# Designing an antibody Fv against a Fusobacterium META domain-containing protein

Target, a META domain-containing protein from Fusobacterium: MYKKIATFLAVGTLLVGCSSIGSGKNNIKNIEKQEFLLTNKYKDANITIAFEGDKVYGFSGVNRYFGGAKIDGDNIEVLNVASTMMAGPEDRMQAESGYIKLLNEADKIEVKNDSIILLTKDNEKLIFEKK

Starting Fv, numbered sequentially along each chain: VH: DVQLQESGPSLVKPSQTLSLTCSVTGDSITSDKWSWIRKFPGNRLEYMGYVDYEGYPDYNPSLKSRISITRDTSKNQYYLDLNSVTTEDTATYYCANDPFEYWGQGTLVTVSA VL: DIVLTQSPATLSVTPGNSVSLSCRASQSVNFFLHWYQQKSHESPRLLIKYASTLESGIPSRFSGSGSGTDFTLSINSVETEDFGMYFCQQLISAPFTFGGGTKLEIK

A model of the two together, with the target as the first chain:
């Protein structure tokens, strides 16, 4: 019984969120220039995010977007997002509008090797996974 | 790695249809937009159009009446058909993704009688 | 269509010197302007995306600046492998037009 619990702890799922090893520090360098796919919302719209220095960019469903990102610890502020001027199917335009709204409301960021989680001020989550 | 490779004839006669294939490996063609670009002998690049992740095309208005871009998701390929070609369509033809990060090697197509 | 005008058409430079290449758009493209290098018998190679963001694997001697209608590609301390054609492209709206190019050649 207890050895199975110890093996379960070695999987590391509980340690990722509250480890005494000092995990949970956001390391933007590990995700620089890599595209991550949004998986928990608007999944049919192929929405992506990438970070590079103080910049954020990607595909928002119809258009490409580009903006500023200030990241300090687990805090993020997205600034001055601009988009290309393309039209697309209505369901993708709606997904894009919804995504850009949430992106602009981002407040907290958690960076892992294979995922990025943004949390808005209203506690909406955007979960991105490595492509 | 995403890789793109153009294939098709190197010589087409005037008034015929130019048909090219782009084969994509390393990614699904349903996950991106896929474009055709050509380079004329004077080093001028021209965006021709794309097919999107749902199969809908967008065309340069300058080619609108002559161009068709389609895809076959089962083969992971997309295609260019350019109708009623003239010698002015002689160019190197490239396929590329959006936002033009990955390019094929290009294929020279000569339009000549 | 958005017209991109590149200047100069040809630029002769001795390796080790620095150069700047200009791209001017007929209307605002915001930051949605990319720069490409194309050497003889090669496909275009993306250098700079979104006006100023250096593409992965591109040497840091390349840089881009500008927004709106006026853009500059700078090459600090040109190396012999940098000679070839340079193109700008706007991506704000279709058709995604290219500039006429600048040929960078050895002096």
């Amino acid at each position: 019984m207890y050895k199975k619990i110890a093996t379960f702890l070695a999987v590391g799922t509980l340690l990722v969120g509250c480890s005494s090893i000092g995990s949970g520090k956001n390391n933007i360098k590990n995700i620089e220039k890599q595209e991550f796919l949004l998986t928990n919302k608007y999944k049919d719209a192929n929405i992506t995010i990438a970070f590079e220095g103080d910049k954020v960019y990607g595909f928002s469903g119809v258009n490409r977007y580009f903006g500023g990102a200030k990241i300090d610890g687990d805090n993020i502020e997205v600034l001055n997002v601009a988009s290309t001027m393309m039209a697309g199917p209505e369901d993708r335009m709606q997904a894009e509008s919804g995504y850009i709204k949430l992106l602009n409301e981002a407040d907290k960021i958690e960076v892992k090797n294979d995922s990025i989680i943004l949390l808005t001020k209203d506690n909406e989550k955007l979960i991105f996974e490595k492509k | 790695d995403v890789q793109l490779q153009e294939s098709g004839p190197s010589l087409v006669k005037p008034s015929q249809t130019l048909s090219l294939t782009c084969s994509v490996t390393g990614d699904s063609i349903t996950s991106d937009k896929w474009s055709w670009i050509r380079k004329f002998p004077g080093n001028r690049l021209e965006y021709m159009g794309y097919v999107d992740y749902e199969g809908y095309p967008d065309y340069n208005p300058s080619l609108k009446s002559r161009i068709s871009i389609t895809r076959d998701t089962s083969k992971n390929q997309y295609y260019l058909d350019l109708n009623s070609v003239t010698t002015e369509d002689t160019a190197t033809y490239y396929c590329a993704n959006d936002p033009f990060e990955y390019w094929g090697q290009g294929t020279l197509v000569t339009v000549s009688a | 269509d958005i017209v991109l005008t590149q200047s100069p058409a040809t630029l002769s430079v001795t390796p080790g010197n620095s150069v700047s290449l200009s791209c001017r758009a007929s209307q605002s493209v915001n930051f949605f302007l990319h720069w490409y290098q194309q050497k003889s018998h090669e496909s275009p190679r993306l250098l700079i995306k979104y006006a100023s963001t250096l593409e992965s694997g591109i040497p840091s001697r390349f840089s881009g600046s500008g927004s709106g209608t006026d853009f500059t590609l700078s090459i600090n301390s040109v190396e012999t492998e940098d000679f070839g054609m340079y193109f700008c492209q706007q991506l704000i709206s279709a058709p995604f037009t290219f500039g006429g190019g600048t040929k960078l050649e050895i002096k």

All structures and binding effects described here are predicted by computation, not measured in a laboratory.

## 1. Heavy T30L, heavy D98Q, light L54D

Heavy D98 in CDR-H3 forms a salt bridge and a backbone hydrogen bond with target R64. Heavy T30 grazes target N46, and light L54 grazes target K33 and E52. What do these replacements do?

Predicted affinity decreases. Heavy L30 gains a backbone hydrogen bond to target N46 and light D54 stays peripheral, but neutral heavy Q98 loses both links to target R64. The missing charge pair is the likeliest cause.

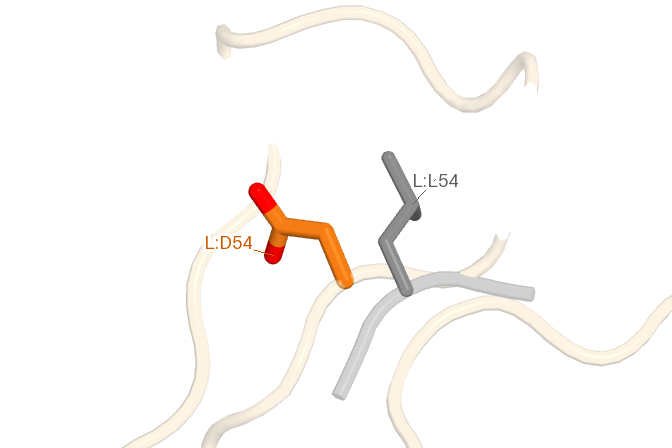
Light L54D, with no target residue near enough to draw; close-ups show old side chains in gray, new ones in orange and target residues in blue. Each close-up shows one of several predicted models, with close polar atoms joined by dashes; only those that persist from model to model count as bonds in the text.

## 2. Light E55S, light L91T

Light E55 only brushes target K33, and light L91 only brushes target T84. Do smaller polar residues make a difference?

Predicted binding is essentially unchanged, and the starting design stays. Both new side chains remain marginal contacts, which probably explains the tolerance.

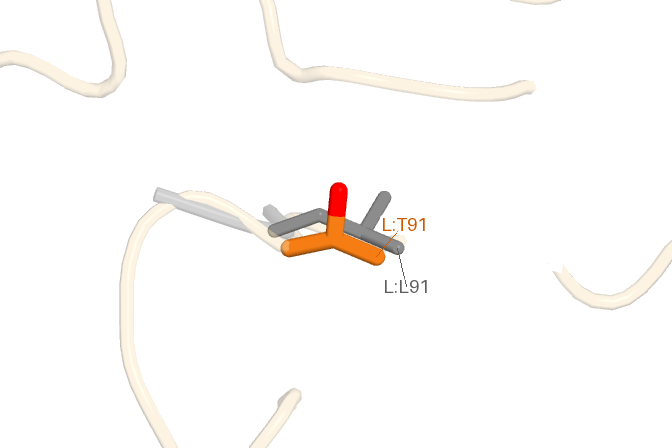
Light L91T, with no target residue near enough to draw.

## 3. Light Y50F

Light Y50 in CDR-L2 rests against target Y57 and F66. What follows from removing its hydroxyl?

The predicted effect is negative. Light F50 keeps target F66 but loses Y57, and although a few contacts form elsewhere, light F32 and T53 each lose one. The hydroxyl may help the ring span both target aromatics.

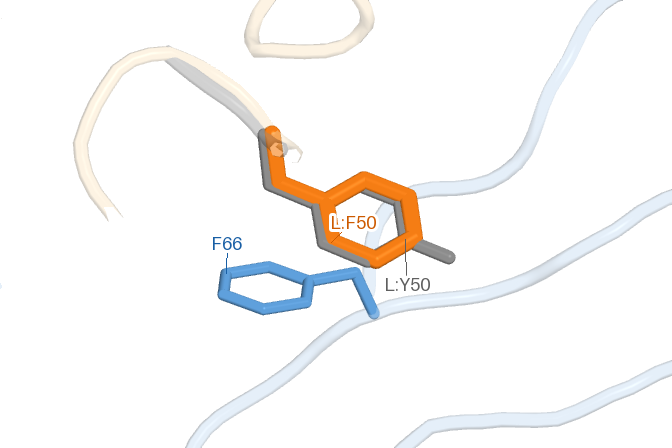
Light Y50F near target F66, with the old binder overlaid on the new pose.

## 4. Heavy D98E, light T53E, light E55Q

Heavy D98 pairs with target R64, light T53 lies against target E52, and light E55 skims target K33. How does this rearrangement of acidic groups fare?

Predicted affinity falls. Light E53 forms a salt bridge with target K55, but heavy E98 and light Q55 have no stable partner, and heavy P99 leaves target R64. Charge alone seems insufficient at heavy 98, where aspartate's shorter reach may matter.

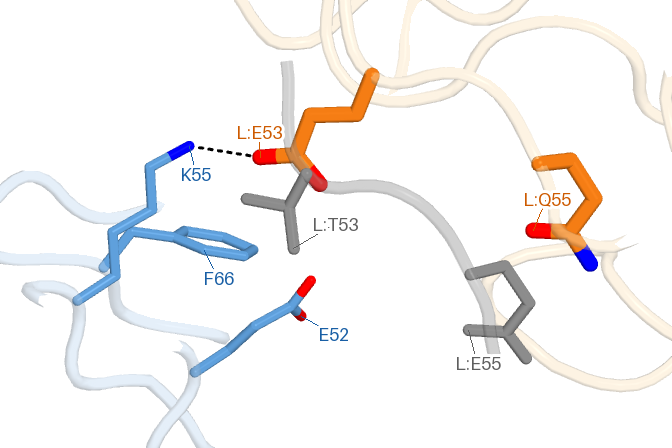
Light T53E and E55Q, with target E52, K55 and F66.

## 5. Heavy Y50R, heavy P99V, light T53S

Heavy Y50 contacts target M86, heavy P99 contacts target R64, and light T53 contacts target E52. What happens when all three change?

The variant is predicted to diminish binding. Heavy V99 still meets target R64, but heavy R50 and light S53 hardly reach the target. Arginine is plausibly a poorer partner than an aromatic ring for nonpolar target M86, though its share of the loss is uncertain.

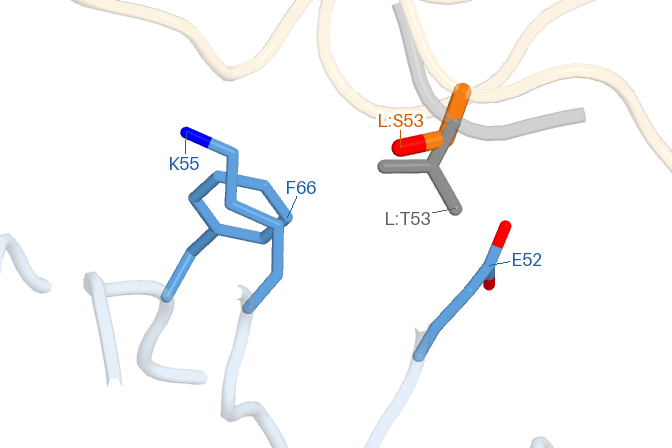
Light T53S, with target E52, K55 and F66.

## 6. Heavy P99M, light I92Y, light A94S

Heavy P99 touches target R64. In CDR-L3, light I92 lies against target M85 and hydrogen-bonds to it backbone to backbone, while light A94 meets target M86. How do larger side chains fare here?

Predicted affinity increases, making this variant the best design so far. The new residues keep those contacts, light Y92 adds target T84, and heavy D52 gains a salt bridge with target R92, although heavy K33 loses its hydrogen bond to target V62. Broader coverage may help, but no replacement can be credited alone.

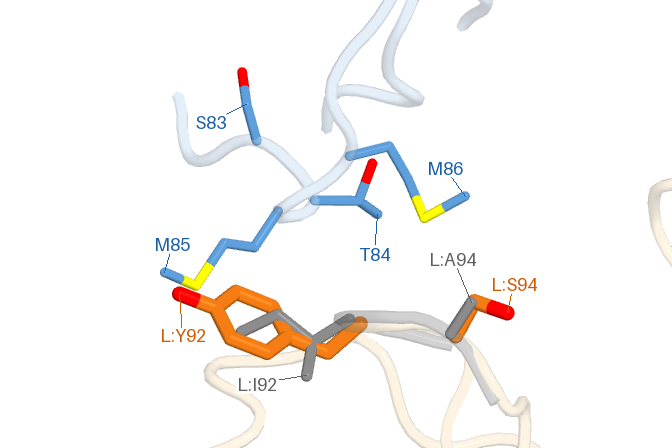
Light I92Y and A94S, with target S83, T84, M85 and M86.

## 7. Light Y50L

Light Y50 still spans target Y57 and F66. What is the effect of an aliphatic side chain?

Predicted binding is reduced. Light L50 holds only target F66, the pose shifts, and light K49 loses its hydrogen bond to target Y57. Hydrophobicity apparently cannot substitute for tyrosine's shape and reach.

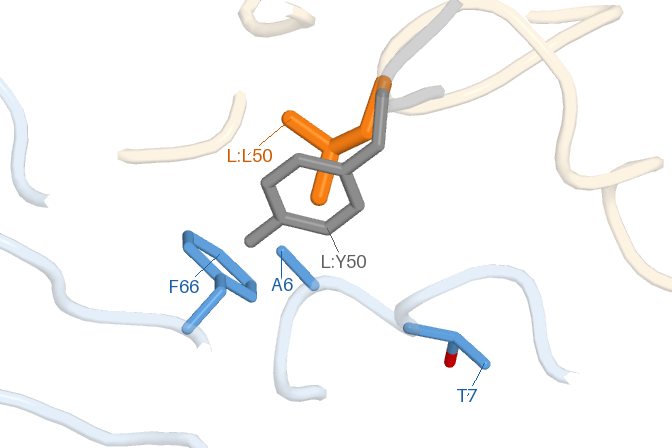
Light Y50L near target A6, T7 and F66, with the old binder overlaid on the new pose.

## 8. Heavy Y53T, heavy D58Y

In CDR-H2, heavy Y53 nestles against target N46, F59 and R92, while heavy D58 grazes target M86. What comes of removing one ring and adding another?

Predicted affinity decreases. Heavy T53 hydrogen-bonds to target R92 but gives up the ring's packing, and the heavy D52 salt bridge disappears. Heavy Y58 only skims target A87 to P89, probably too little to compensate.

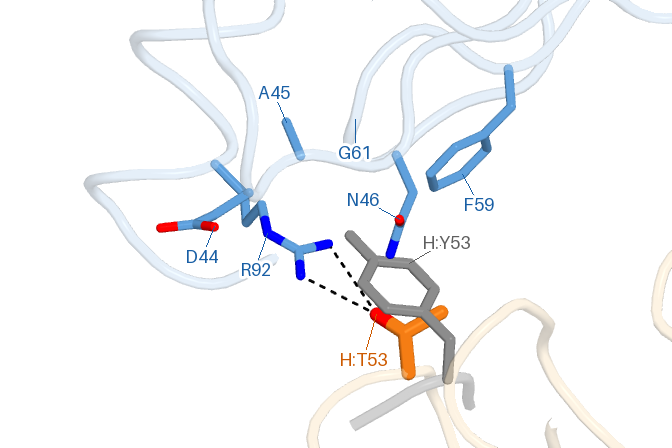
Heavy Y53T, with target D44, A45, N46, F59, G61 and R92.

## 9. Heavy Y53F

In the best design so far, heavy Y53 contacts target N46, F59 and R92 without hydrogen bonding. What does deleting its hydroxyl do?

This replacement is predicted to boost binding and is carried forward. Heavy F53 keeps those neighbours and adds target A45, heavy K33 regains its bond to the target V62 backbone, and heavy Y56 reaches target P89. The ring may settle better without an unpaired polar group.

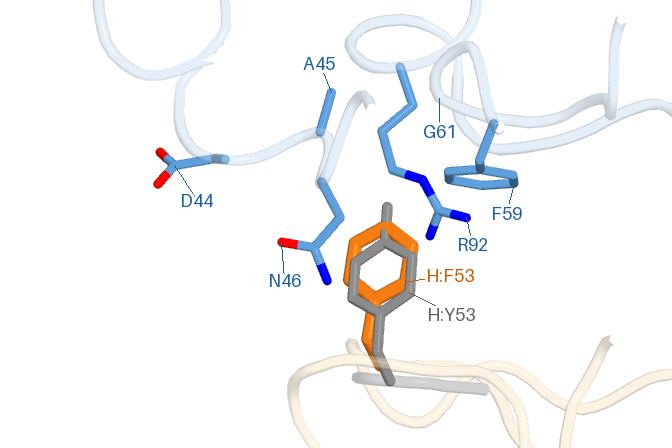
Heavy Y53F, with target D44, A45, N46, F59, G61 and R92.

## 10. Heavy D58Y, light K49Y

Heavy D58 brushes target M86, and framework residue light K49 now only brushes target E52 and Y57. How do tyrosines at these edges behave?

Predicted affinity falls sharply. Light Y49 lies against target Y57, but heavy Y58 finds no steady partner. Heavy K33 loses target F59 and V62, and heavy F53 loses target A45. The added bulk may unseat the heavy chain, though the contacts do not fully explain so large a drop.

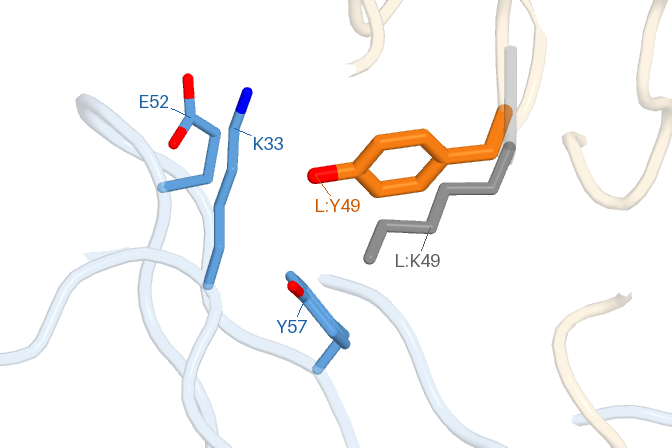
Light K49Y, with target K33, E52 and Y57.

## 11. Heavy E54Q, light Y92L

Heavy E54 forms a salt bridge with target R92. Light Y92 covers target T84 and M85 and shares a backbone hydrogen bond with M85. What results from giving up the charge and the ring?

Predicted binding is about unchanged, so neither replacement is kept. Heavy Q54 lies along target R92 and hydrogen-bonds to both it and the target D44 backbone. Light L92 retains target M85 but loses T84, so a gain and a loss may cancel.

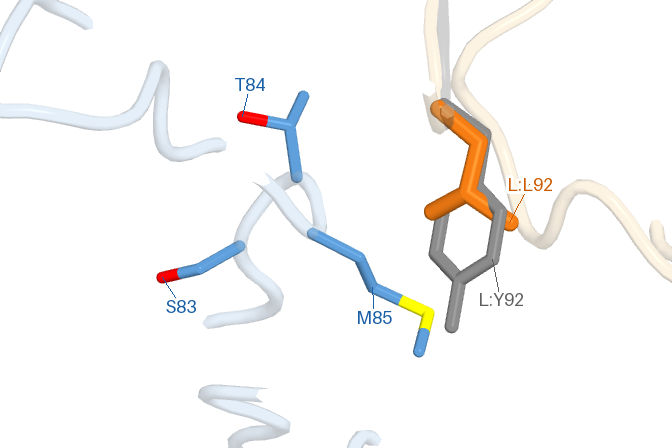
Light Y92L near target S83, T84 and M85, with the old binder overlaid on the new pose.

## 12. Heavy E54Q, light F31V

Heavy E54 pairs with target R92, and light F31 in CDR-L1 leans on target F66. How does the glutamine fare with this partner replacement?

Predicted binding is improved, and both replacements join the best design so far. Heavy Q54 again bonds to target D44 and R92, while the smaller light V31 still reaches target F66. A neutral amide may suit a site with both acidic and basic neighbours, but neither replacement is tested alone.

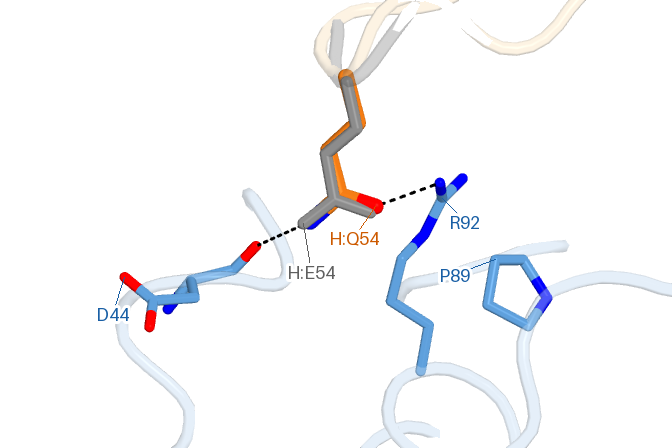
Heavy E54Q, with target D44, P89 and R92.

## 13. Light Y50N

Light Y50 continues to bridge target Y57 and F66. What does a small polar amide do in its place?

The predicted effect is negative. Light N50 contacts only target F66, and heavy K33 loses its bond to target V62. Like phenylalanine and leucine, asparagine misses target Y57, suggesting that the whole tyrosine side chain is needed.

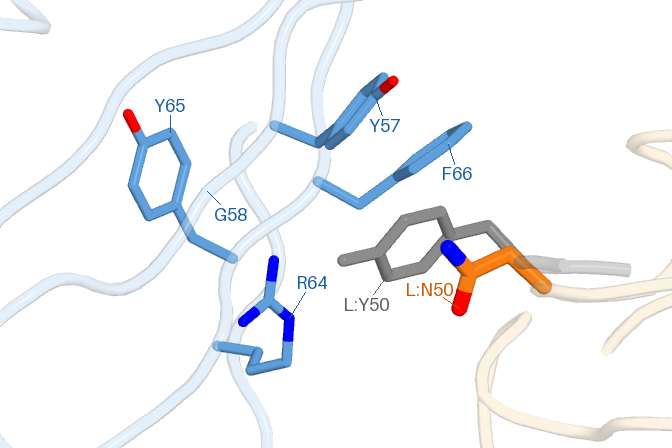
Light Y50N, with target Y57, G58, R64, Y65 and F66.

## 14. Heavy M99Q, light T53L

Heavy M99 lies against target R64, and light T53 against target E52. What happens when the first becomes more polar and the second more hydrophobic?

Predicted affinity rises, and both replacements are carried forward. Heavy Q99 keeps target R64, while light L53 extends across target E52, Y57 and F66. Leucine's nonpolar surface plausibly suits this aromatic patch, though glutamine may also contribute.

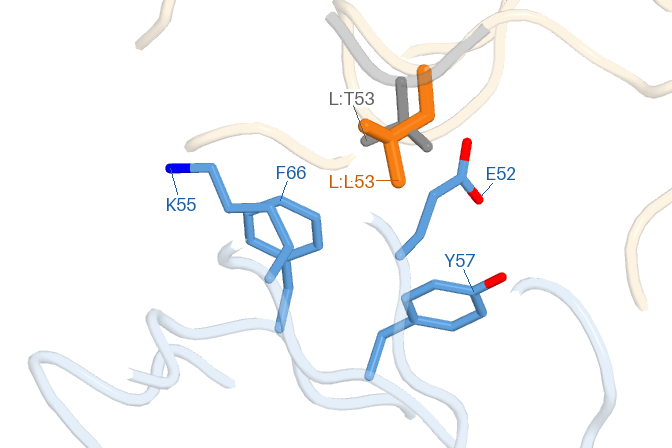
Light T53L, with target E52, K55, Y57 and F66.

## 15. Heavy F53V, light F32Y, light L54H

Heavy F53 sits among target A45, N46, F59 and R92. Light F32 covers target R64 to F66 and A82 to T84, while light L54 skims target K33 and E52. How does this combination fare?

Predicted binding is greatly reduced, and the variant is dropped. Light Y32 adds hydrogen bonds to the backbone of target R64, F66 and A82, and light H54 stays peripheral. However, heavy V53 retains only target N46, heavy Q54 loses target R92, and heavy Y56 loses target P89. Removing the ring probably undermines CDR-H2, although the light replacements may share responsibility.

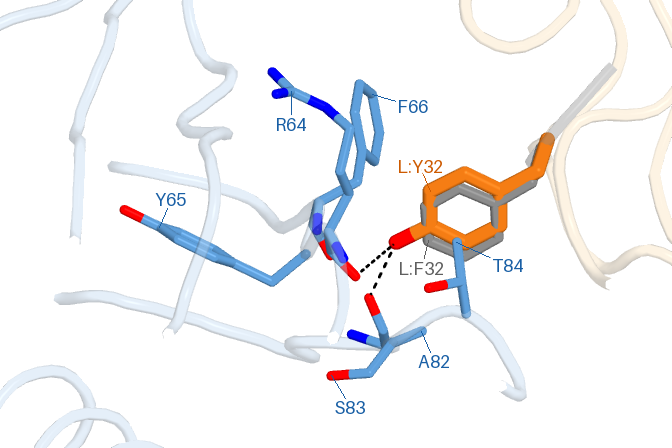
Light F32Y, with target R64, Y65, F66, A82, S83 and T84.

## The best design and what the target wants

Variant 14 is the best overall, with a confidently modelled interface and far better predicted binding than the start. It carries heavy Y53F, E54Q and P99Q, and light F31V, T53L, I92Y and A94S.

Final sequence: VH: DVQLQESGPSLVKPSQTLSLTCSVTGDSITSDKWSWIRKFPGNRLEYMGYVDFQGYPDYNPSLKSRISITRDTSKNQYYLDLNSVTTEDTATYYCANDQFEYWGQGTLVTVSA VL: DIVLTQSPATLSVTPGNSVSLSCRASQSVNVFLHWYQQKSHESPRLLIKYASLLESGIPSRFSGSGSGTDFTLSINSVETEDFGMYFCQQLYSSPFTFGGGTKLEIK

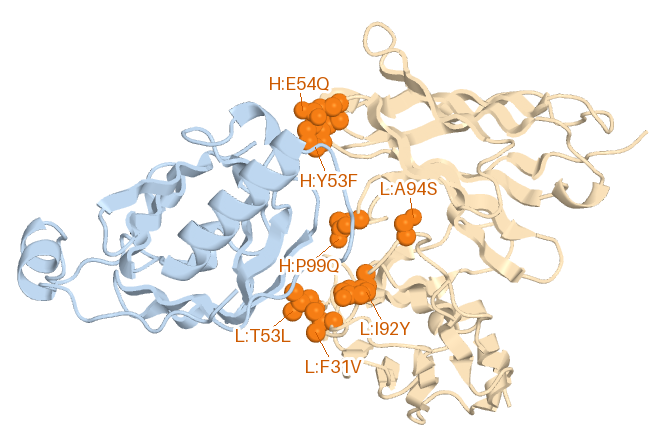
The final complex, with the target in pale blue, the binder in pale orange and side chains that differ from the start as orange spheres.

On the heavy chain, the predictions favor phenylalanine at 53, against target A45, N46, F59 and R92, with D52 and Q54 as polar partners for that arginine. They also favor aspartate at heavy 98 for target R64, while heavy 99 reaches that residue with varied side chains.

On the light chain, they favor tyrosine at 50, with leucine at 53, over target Y57 and F66. Light F32 covers the neighbouring surface, and light Y92 lies on target T84 and M85 while bonding to the M85 backbone. Heavy Y50 and light S94 and F96 surround target M86.

The predictions argue most directly against replacing light Y50. Evidence from combined replacements also discourages shrinking heavy 53, altering heavy D98 or Y50, and placing tyrosine at heavy 58 or light 49. Extra hydrogen bonds or salt bridges are not expected to help when established contacts are lost alongside them.